Nanobody substitutions against a DUF3427 domain

The target is a DUF3427 domain-containing protein from Hymenobacter.

Target sequence: MKTLTVMYRPSRTYTSDSLIVNKLYSRRDLRELFAINDATINTGVFRPKGTNSVWLFVTEEKAADKIQYKDKLEGDILKWQGQLSGRTDKLIMSHATEHIELLVFYRHSKREYPSAAFRYLGRFEYESHQAGKPTSFLLVVNKE

Starting nanobody, numbered sequentially along the chain: EVQLVESGGGLVQAGGSLRLSCVASGISDGRNLGAWYRQPPGNERDWVATIVNTRIYYADSVKGRFTVSRDNAKNTLYLQMNSLEPEDTATYYCWDWSHNIWGQGTLVTVSS

A model of the two together, with the target as the first chain:
Amino acid sequence: MKTLTVMYRPSRTYTSDSLIVNKLYSRRDLRELFAINDATINTGVFRPKGTNSVWLFVTEEKAADKIQYKDKLEGDILKWQGQLSGRTDKLIMSHATEHIELLVFYRHSKREYPSAAFRYLGRFEYESHQAGKPTSFLLVVNKE
Amino acid sequence: EVQLVESGGGLVQAGGSLRLSCVASGISDGRNLGAWYRQPPGNERDWVATIVNTRIYYADSVKGRFTVSRDNAKNTLYLQMNSLEPEDTATYYCWDWSHNIWGQGTLVTVSS
Repeated sequence: MKTLTVMYRPSRTYTSDSLIVNKLYSRRDLRELFAINDATINTGVFRPKGTNSVWLFVTEEKAADKIQYKDKLEGDILKWQGQLSGRTDKLIMSHATEHIELLVFYRHSKREYPSAAFRYLGRFEYESHQAGKPTSFLLVVNKE
Repeated sequence: EVQLVESGGGLVQAGGSLRLSCVASGISDGRNLGAWYRQPPGNERDWVATIVNTRIYYADSVKGRFTVSRDNAKNTLYLQMNSLEPEDTATYYCWDWSHNIWGQGTLVTVSS
């Protein structure tokens, strides 16, 4: 009797395989590198079609008191506010169990780098959140 | 009403040690409380350390010298500072992430 062991090969396309940590990338660079036509790349949270990657575009931002930060990298911790609508919050919180990588592109201001680029910081993991509008996240560098 | 009170600051010689405390009163979820910041004279407030659940993260400038701990029964966050340097001179603040509030700070002065 022939037992078919179906070779389940989950196709895991991780865009981190084509990115270099600490290299600068503009949204235009990423559109060209991955052949992206989707205008939602212009938002803070983007899922390239056909991949298991979520791209977070983070610009450092102070809170209203001008002392604390809403969005800031502190050592290996990224403090980051999600989308106002909360539409992607579940994706962020469950990314690891869904086998989805979170990739962070970070800058201190829109003018820090030429062409409004970001520094690519690599993979991050969900650590914690505080409920709100928007949800406030703590994400941690994935050092493997 | 939630309030944070830092204590334990003072004057210490370089190489010395201090232990700071941050007591939370009112409503607090101790599992999310846990950051220390410092503001050197004339400078912006800098991150020192964060405790989230059981994980602890330190700024590079304090790794190996400072230790954070938390006593959830007392709603108290601690910062043990060893091998102090003059560059550690600052007002030290705790931060409650759940309520987005600061304490009033405690001054640490490290003399050479």

All structures and binding outcomes here are computed predictions, untested by experiment.

Q: In the binder, CDR2 Val52 packs against target Glu127 and Leu138, while CDR3 Asn100 has no steady contact. Is binding predicted to improve with valine 52 to methionine and asparagine 100 to leucine?

A: No, it is predicted to worsen, so the starting design remains the incumbent, the best so far. Met52 trades target Leu138 for Ile77, Leu100 reaches Gln130, and binder Tyr57 gains target Asp76. These contacts do not explain the decline.

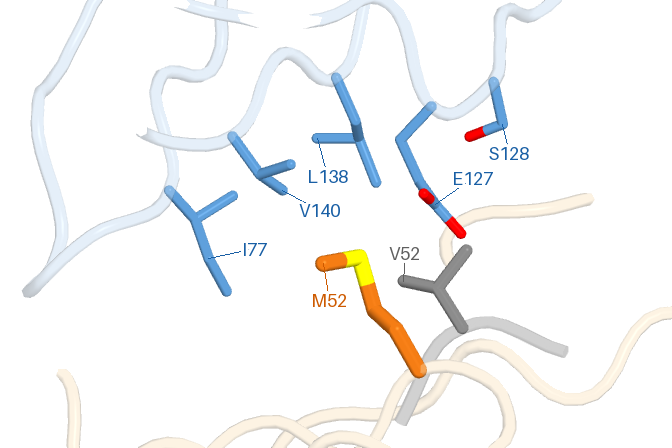
Valine 52 to methionine near target Ile77, Glu127 and Leu138, with the old side chain gray, the new one orange and target residues blue. These views use one predicted model apiece and draw its polar contacts as dashes; the text follows the consensus of the predictions, so the two can differ.

Q: CDR2 Tyr57 rests on target Ile77 and Val140, and CDR3 Ser98 grazes target Gln130. Would tyrosine 57 to arginine with serine 98 to arginine change predicted binding?

A: Yes, it becomes far weaker, with no reliable pose. A charged side chain probably suits that hydrophobic patch poorly, though either arginine could be responsible.

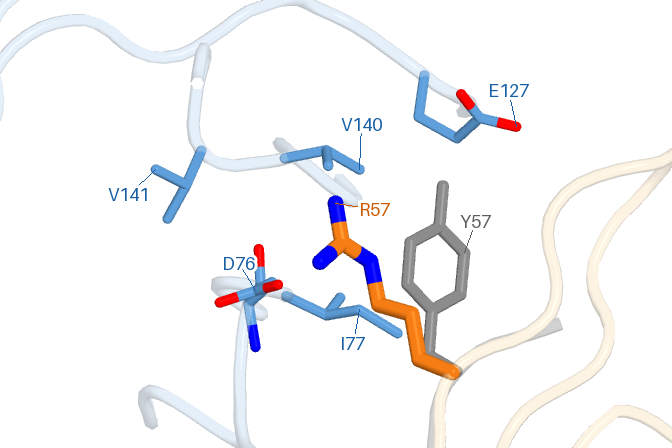
Tyrosine 57 to arginine, laid onto the earlier pose, near target Ile77 and Val140.

Q: CDR1 Leu33 has no steady contact, and binder Tyr57 lies on target Ile77 and Val140. How do leucine 33 to isoleucine and tyrosine 57 to phenylalanine alter the modelled interaction?

A: It is greatly enhanced, and this design becomes the incumbent. Ile33 reaches target Leu138, while Phe57 keeps both contacts and adds Asp76. Better nonpolar packing at either position could account for the gain.

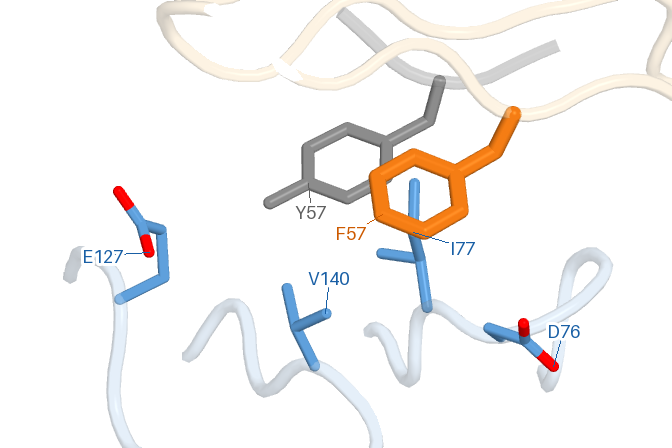
Tyrosine 57 to phenylalanine near target Asp76, Ile77 and Val140.

Q: CDR2 Arg55 forms a salt bridge with target Glu127, and binder Ser98 brushes target Gln130. With arginine 55 to alanine and serine 98 to leucine, would the binder be expected to hold more firmly?

A: No, far less firmly, and its placement becomes uncertain. Alanine cannot pair with the glutamate's negative charge, a likely cause.

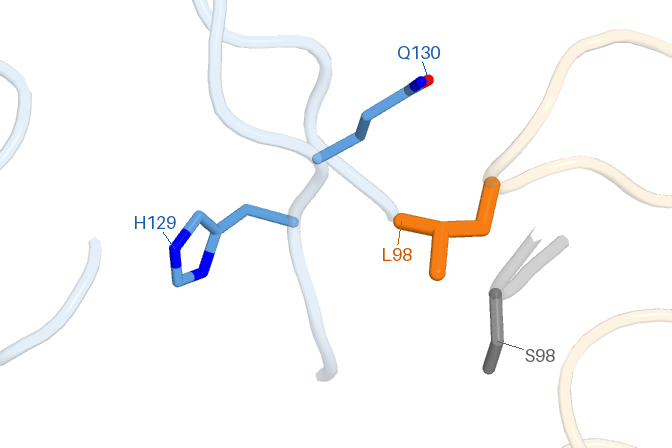
Serine 98 to leucine near target His129 and Gln130.

Q: Binder Val52 touches target Glu127, and Phe57 covers target Asp76, Ile77 and Val140. Is the design with valine 52 to arginine and phenylalanine 57 to asparagine predicted to be the better binder?

A: No, it is predicted far worse and has no dependable pose. Small, polar asparagine probably cannot replace the ring, and another positive charge near target Glu127 brings no rescue.

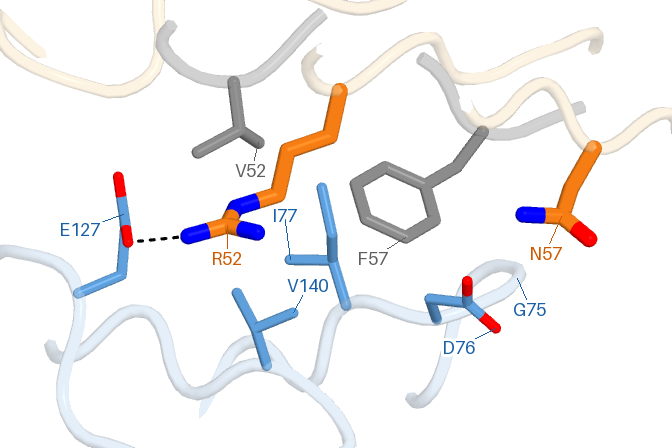
Valine 52 to arginine and phenylalanine 57 to asparagine near target Ile77, Glu127 and Val140.

Q: Binder Val52 and Arg55 both meet target Glu127. After valine 52 to methionine and arginine 55 to tyrosine, is predicted binding worse than the incumbent's?

A: Yes, far worse, with no clear docking position. Tyrosine cannot form the salt bridge, and methionine may be a poor fit too.

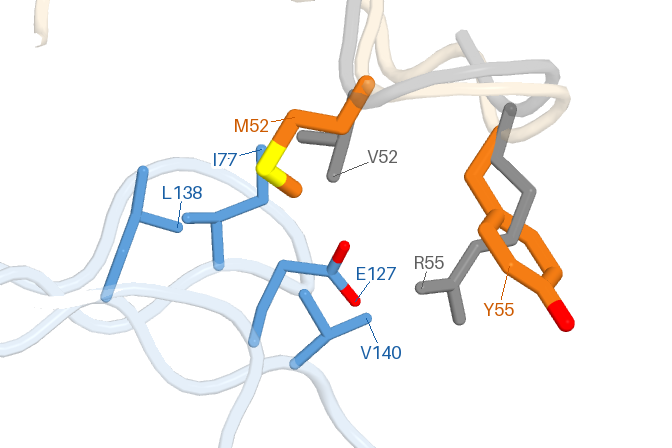
Valine 52 to methionine and arginine 55 to tyrosine, laid onto the earlier pose, near target Glu127 and Leu138.

Q: Binder Arg55 pairs with target Glu127, beside Phe57 on the target's Ile77 patch. Does modelled binding improve with arginine 55 to methionine and phenylalanine 57 to methionine?

A: No, it is much worse, and the pose is unresolved. Methionine is long and nonpolar, but offers neither the charge nor the flat ring these sites seem to prefer.

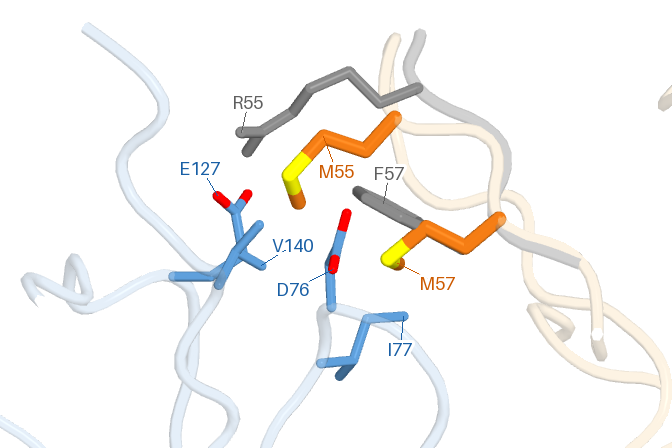
Arginine 55 to methionine and phenylalanine 57 to methionine, laid onto the earlier pose, near target Ile77, Glu127 and Val140.

Q: CDR3 Trp97 hydrogen bonds to target Ser128 and lies across strand residues Ser128 to Gln130 and Ser136 to Leu138. Would tryptophan 97 to tyrosine, with arginine 55 to aspartate at the salt bridge, change predicted binding?

A: Yes, it is far weaker, without a trustworthy pose. Aspartate would be expected to repel target Glu127, and tyrosine offers a smaller ring.

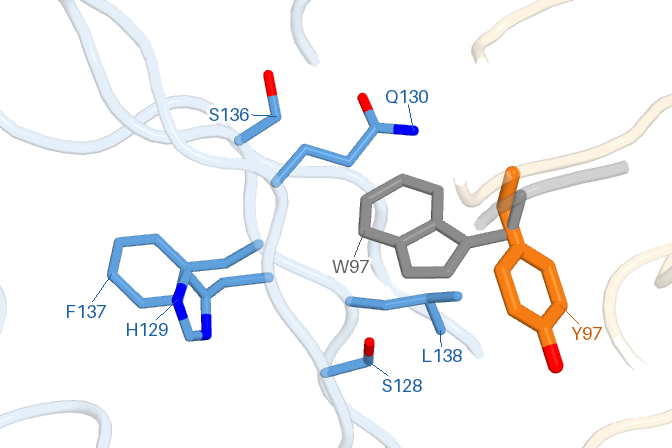
Tryptophan 97 to tyrosine, laid onto the earlier pose, near target Ser128, Gln130 and Leu138.

Q: Binder Phe57 contacts target Asp76, Ile77 and Val140, while Asn100 skims target Gln68 and Gln130. How do phenylalanine 57 to tyrosine and asparagine 100 to threonine alter the predicted interaction?

A: It is greatly diminished. Tyr57 loses target Asp76, Thr100 only grazes Asp65, and binder Asn53 loses a hydrogen bond to target Glu127. Alongside the earlier gain with phenylalanine, this suggests the hydroxyl is unwelcome, though neither design isolates it.

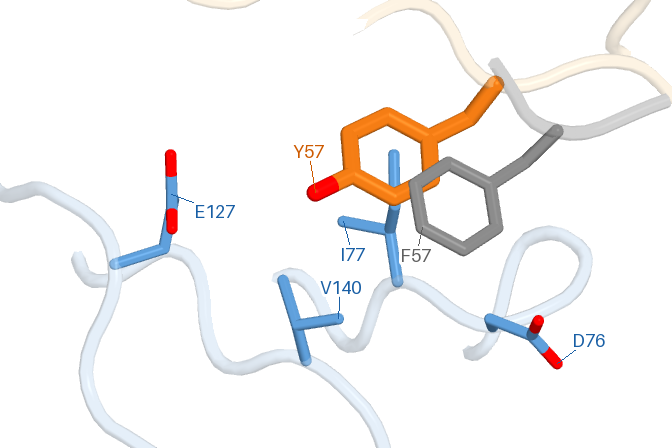
Phenylalanine 57 to tyrosine near target Asp76, Ile77 and Val140.

Q: Binder Arg55 bridges to target Glu127, and Trp97 spans the target's Ser128 and Leu138 strands. With arginine 55 to valine and tryptophan 97 to glutamine, would the modelled hold be firmer?

A: No, much looser, with no convincing placement. Losing both the charge and the broad ring probably removes two anchors.

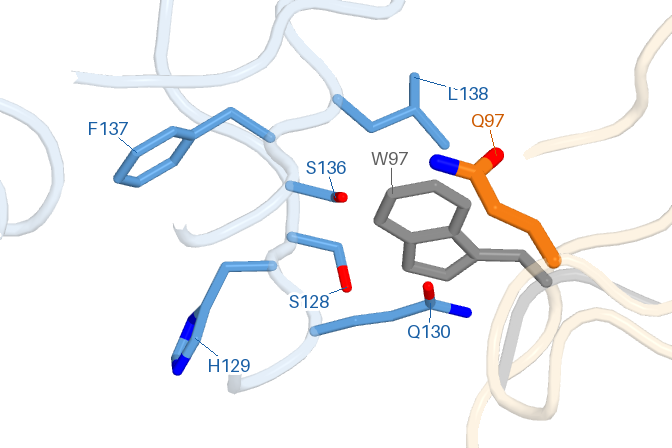
Tryptophan 97 to glutamine, laid onto the earlier pose, near target Ser128, Gln130 and Leu138.

Q: Binder Phe57 sits on target Asp76, Ile77 and Val140, and Asn100 makes only glancing contacts. Is the design with phenylalanine 57 to tryptophan and asparagine 100 to tyrosine predicted to bind better?

A: No, it is predicted worse. Trp57 loses target Asp76, Tyr100 merely brushes Gln81 and Ser136, and binder Asn53 again loses its hydrogen bond. The larger ring may fit less neatly.

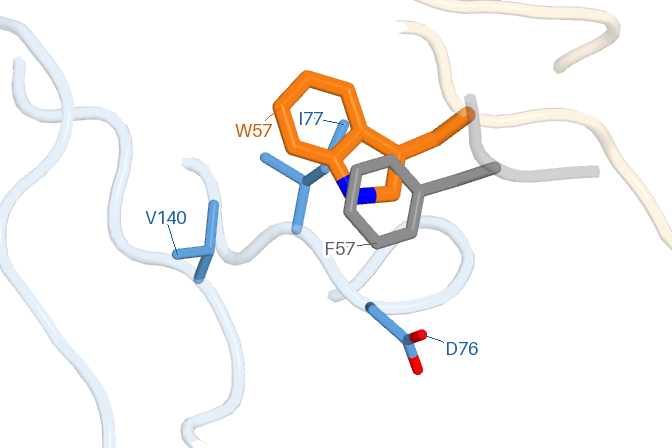
Phenylalanine 57 to tryptophan near target Asp76, Ile77 and Val140.

Q: CDR1 Ser28 has no steady contact, and binder Val52 touches target Glu127. After serine 28 to isoleucine and valine 52 to isoleucine, is predicted binding worse?

A: No, it is better, making this the incumbent. Ile28 also lacks steady contact, but Ile52 adds target Ile77, perhaps filling a gap. Binder Asn53 loses its hydrogen bond here too, so that bond seems dispensable.

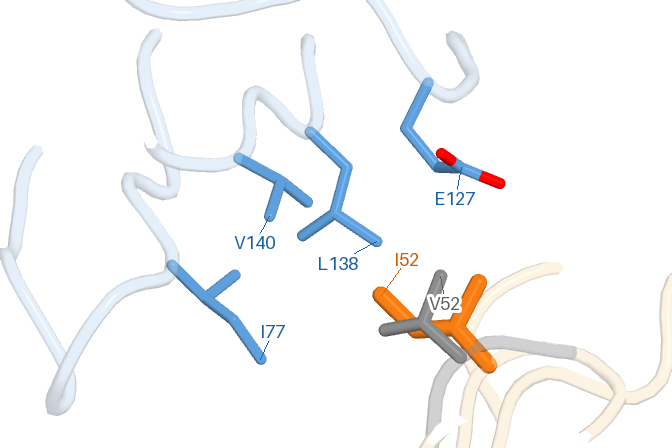
Valine 52 to isoleucine near target Ile77 and Glu127.

Q: Binder Ile33 packs against target Leu138, and Ile52 against target Ile77 and Glu127. Is binding predicted to improve with isoleucine 33 to valine and isoleucine 52 to leucine?

A: No, it is predicted worse. Val33 keeps target Leu138, but Leu52 loses Ile77. Valine's smaller size or leucine's different branching may loosen the packing.

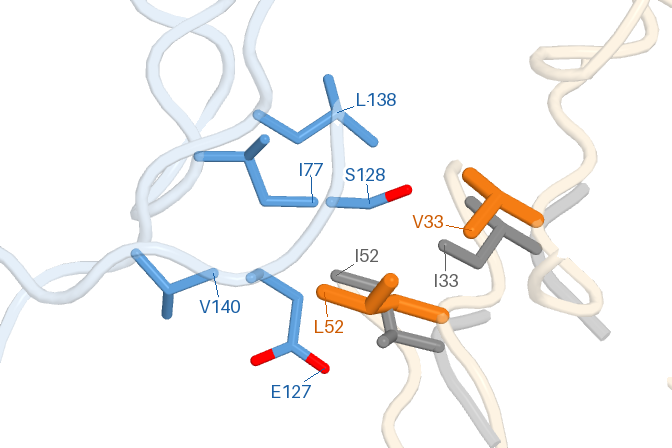
Isoleucine 33 to valine and isoleucine 52 to leucine near target Ile77, Glu127 and Leu138.

Q: Binder Phe57 covers the target's Ile77 patch, and Trp97 spans its two strands, with hydrogen bonds to target Ser128 and, through backbone, Gln130. Would phenylalanine 57 to aspartate with tryptophan 97 to valine change predicted binding?

A: Yes, it is far weaker, and no pose is credible. Both rings are gone, and aspartate probably fits badly beside hydrophobic residues and acidic target Asp76.

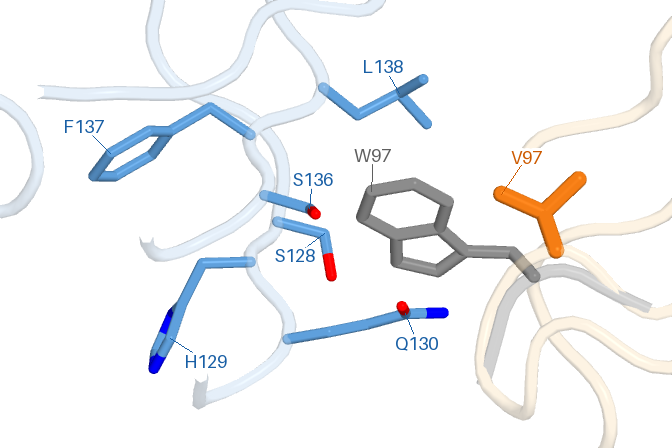
Tryptophan 97 to valine, laid onto the earlier pose, near target Ser128, Gln130 and Leu138.

Q: Binder Ile52 touches target Ile77 and Glu127, while Asn100 skims target Gln68 and Gln130. How do isoleucine 52 to valine and asparagine 100 to lysine alter the modelled interaction?

A: It is essentially unaltered, and the incumbent stays. Val52 loses target Ile77, and Lys100 grazes Ser136. Binder Trp97 loses its hydrogen bonds, while Tyr37 and Asn53 gain bonds to target Gln68 and Glu127. These shifts may cancel, leaving isoleucine's advantage at 52 uncertain.

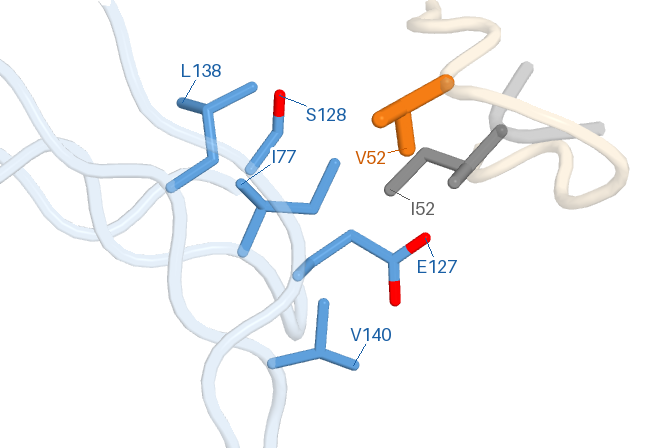
Isoleucine 52 to valine near target Ile77 and Glu127.

Q: Binder Arg55 pairs with target Glu127, and Asn100 sits loosely by target Gln68. With arginine 55 to glycine and asparagine 100 to aspartate, would the expected hold be firmer?

A: No, far less firm. Gly55 makes no steady contact, while Asp100 hydrogen bonds to target Gln68. That bond apparently cannot replace the salt bridge.

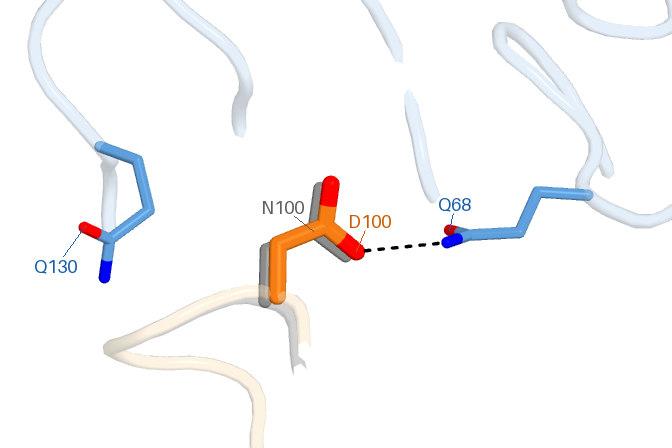
Asparagine 100 to aspartate near target Gln68 and Gln130.

Q: CDR2 Asn53 lightly touches target Glu127, the partner of binder Arg55. Is the design with asparagine 53 to histidine and arginine 55 to tyrosine predicted to be better?

A: No, it is predicted far worse, with an uncertain pose. Histidine is mostly uncharged at neutral pH and probably cannot stand in for arginine.

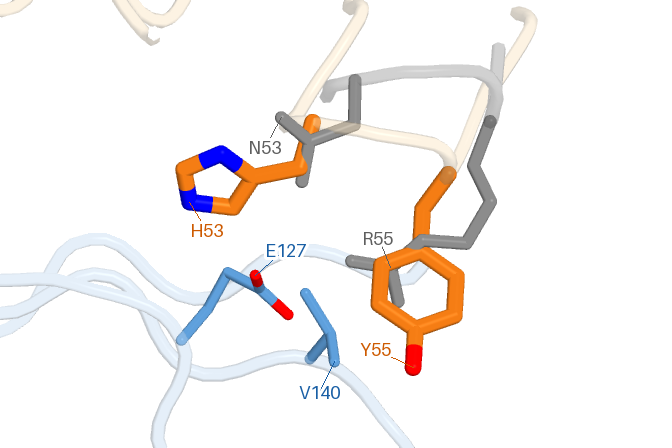
Asparagine 53 to histidine and arginine 55 to tyrosine, laid onto the earlier pose, near target Glu127 and Val140.

Q: CDR1 Gly34 has no steady contact, and binder Ser98 brushes target Gln130. After glycine 34 to leucine and serine 98 to asparagine, is predicted binding worse?

A: No, it is better, and both substitutions are kept. Leu34 has no steady contact either, Asn98 grazes target Ser128, and CDR3 Trp95 gains packing against target Lys79. The benefit may be indirect, through the shape of the binder's loops.

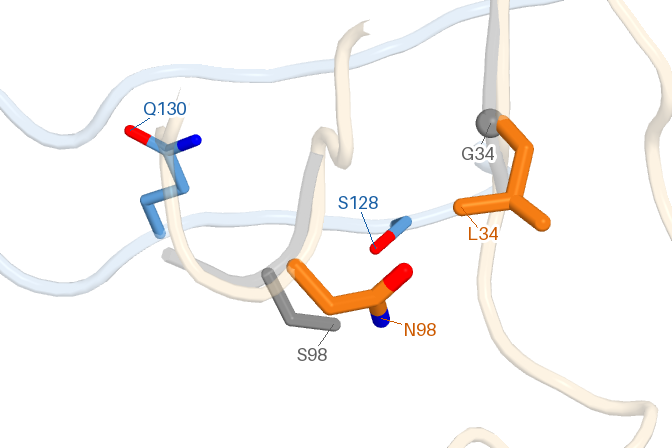
Glycine 34 to leucine and serine 98 to asparagine near target Ser128 and Gln130.

This design is the best overall, predicted to bind far better than the start, with a confidently modelled interface. It carries forward Ile28, Ile33, Leu34, Ile52, Phe57 and Asn98.

Final sequence: EVQLVESGGGLVQAGGSLRLSCVASGIIDGRNILAWYRQPPGNERDWVATIINTRIFYADSVKGRFTVSRDNAKNTLYLQMNSLEPEDTATYYCWDWNHNIWGQGTLVTVSS

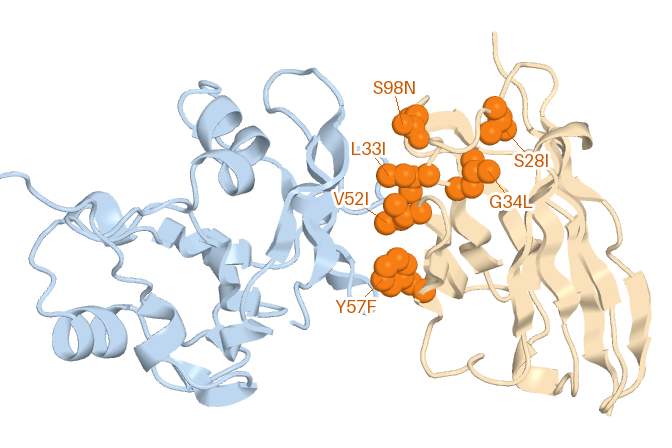
The final complex, with the target pale blue, the binder pale orange and side chains that differ from the start as orange spheres.

Q: What do the predictions favor in a binder for this target?

A: They favor arginine at binder position 55 against target Glu127, phenylalanine at 57 over target Asp76, Ile77 and Val140, and tryptophan at 97 across the target's Ser128 and Leu138 strands. Branched nonpolar residues support these: isoleucine at 33 against target Leu138, and isoleucine or valine at 52.

The framework contributes contacts that no substitution tests. Binder Tyr37 hydrogen bonds to target Glu74 and Lys79, Glu44 forms a salt bridge with target Lys62, and Arg45, Trp47 and Trp102 pack against target Ile67, Glu74 and Gln68, respectively.

The predictions argue against losing the charge at binder position 55, shrinking the ring at 97, or replacing Phe57 with polar, charged or larger side chains. New contacts at 100 bring no evident gain. Because every design changes two positions, each preference remains an inference.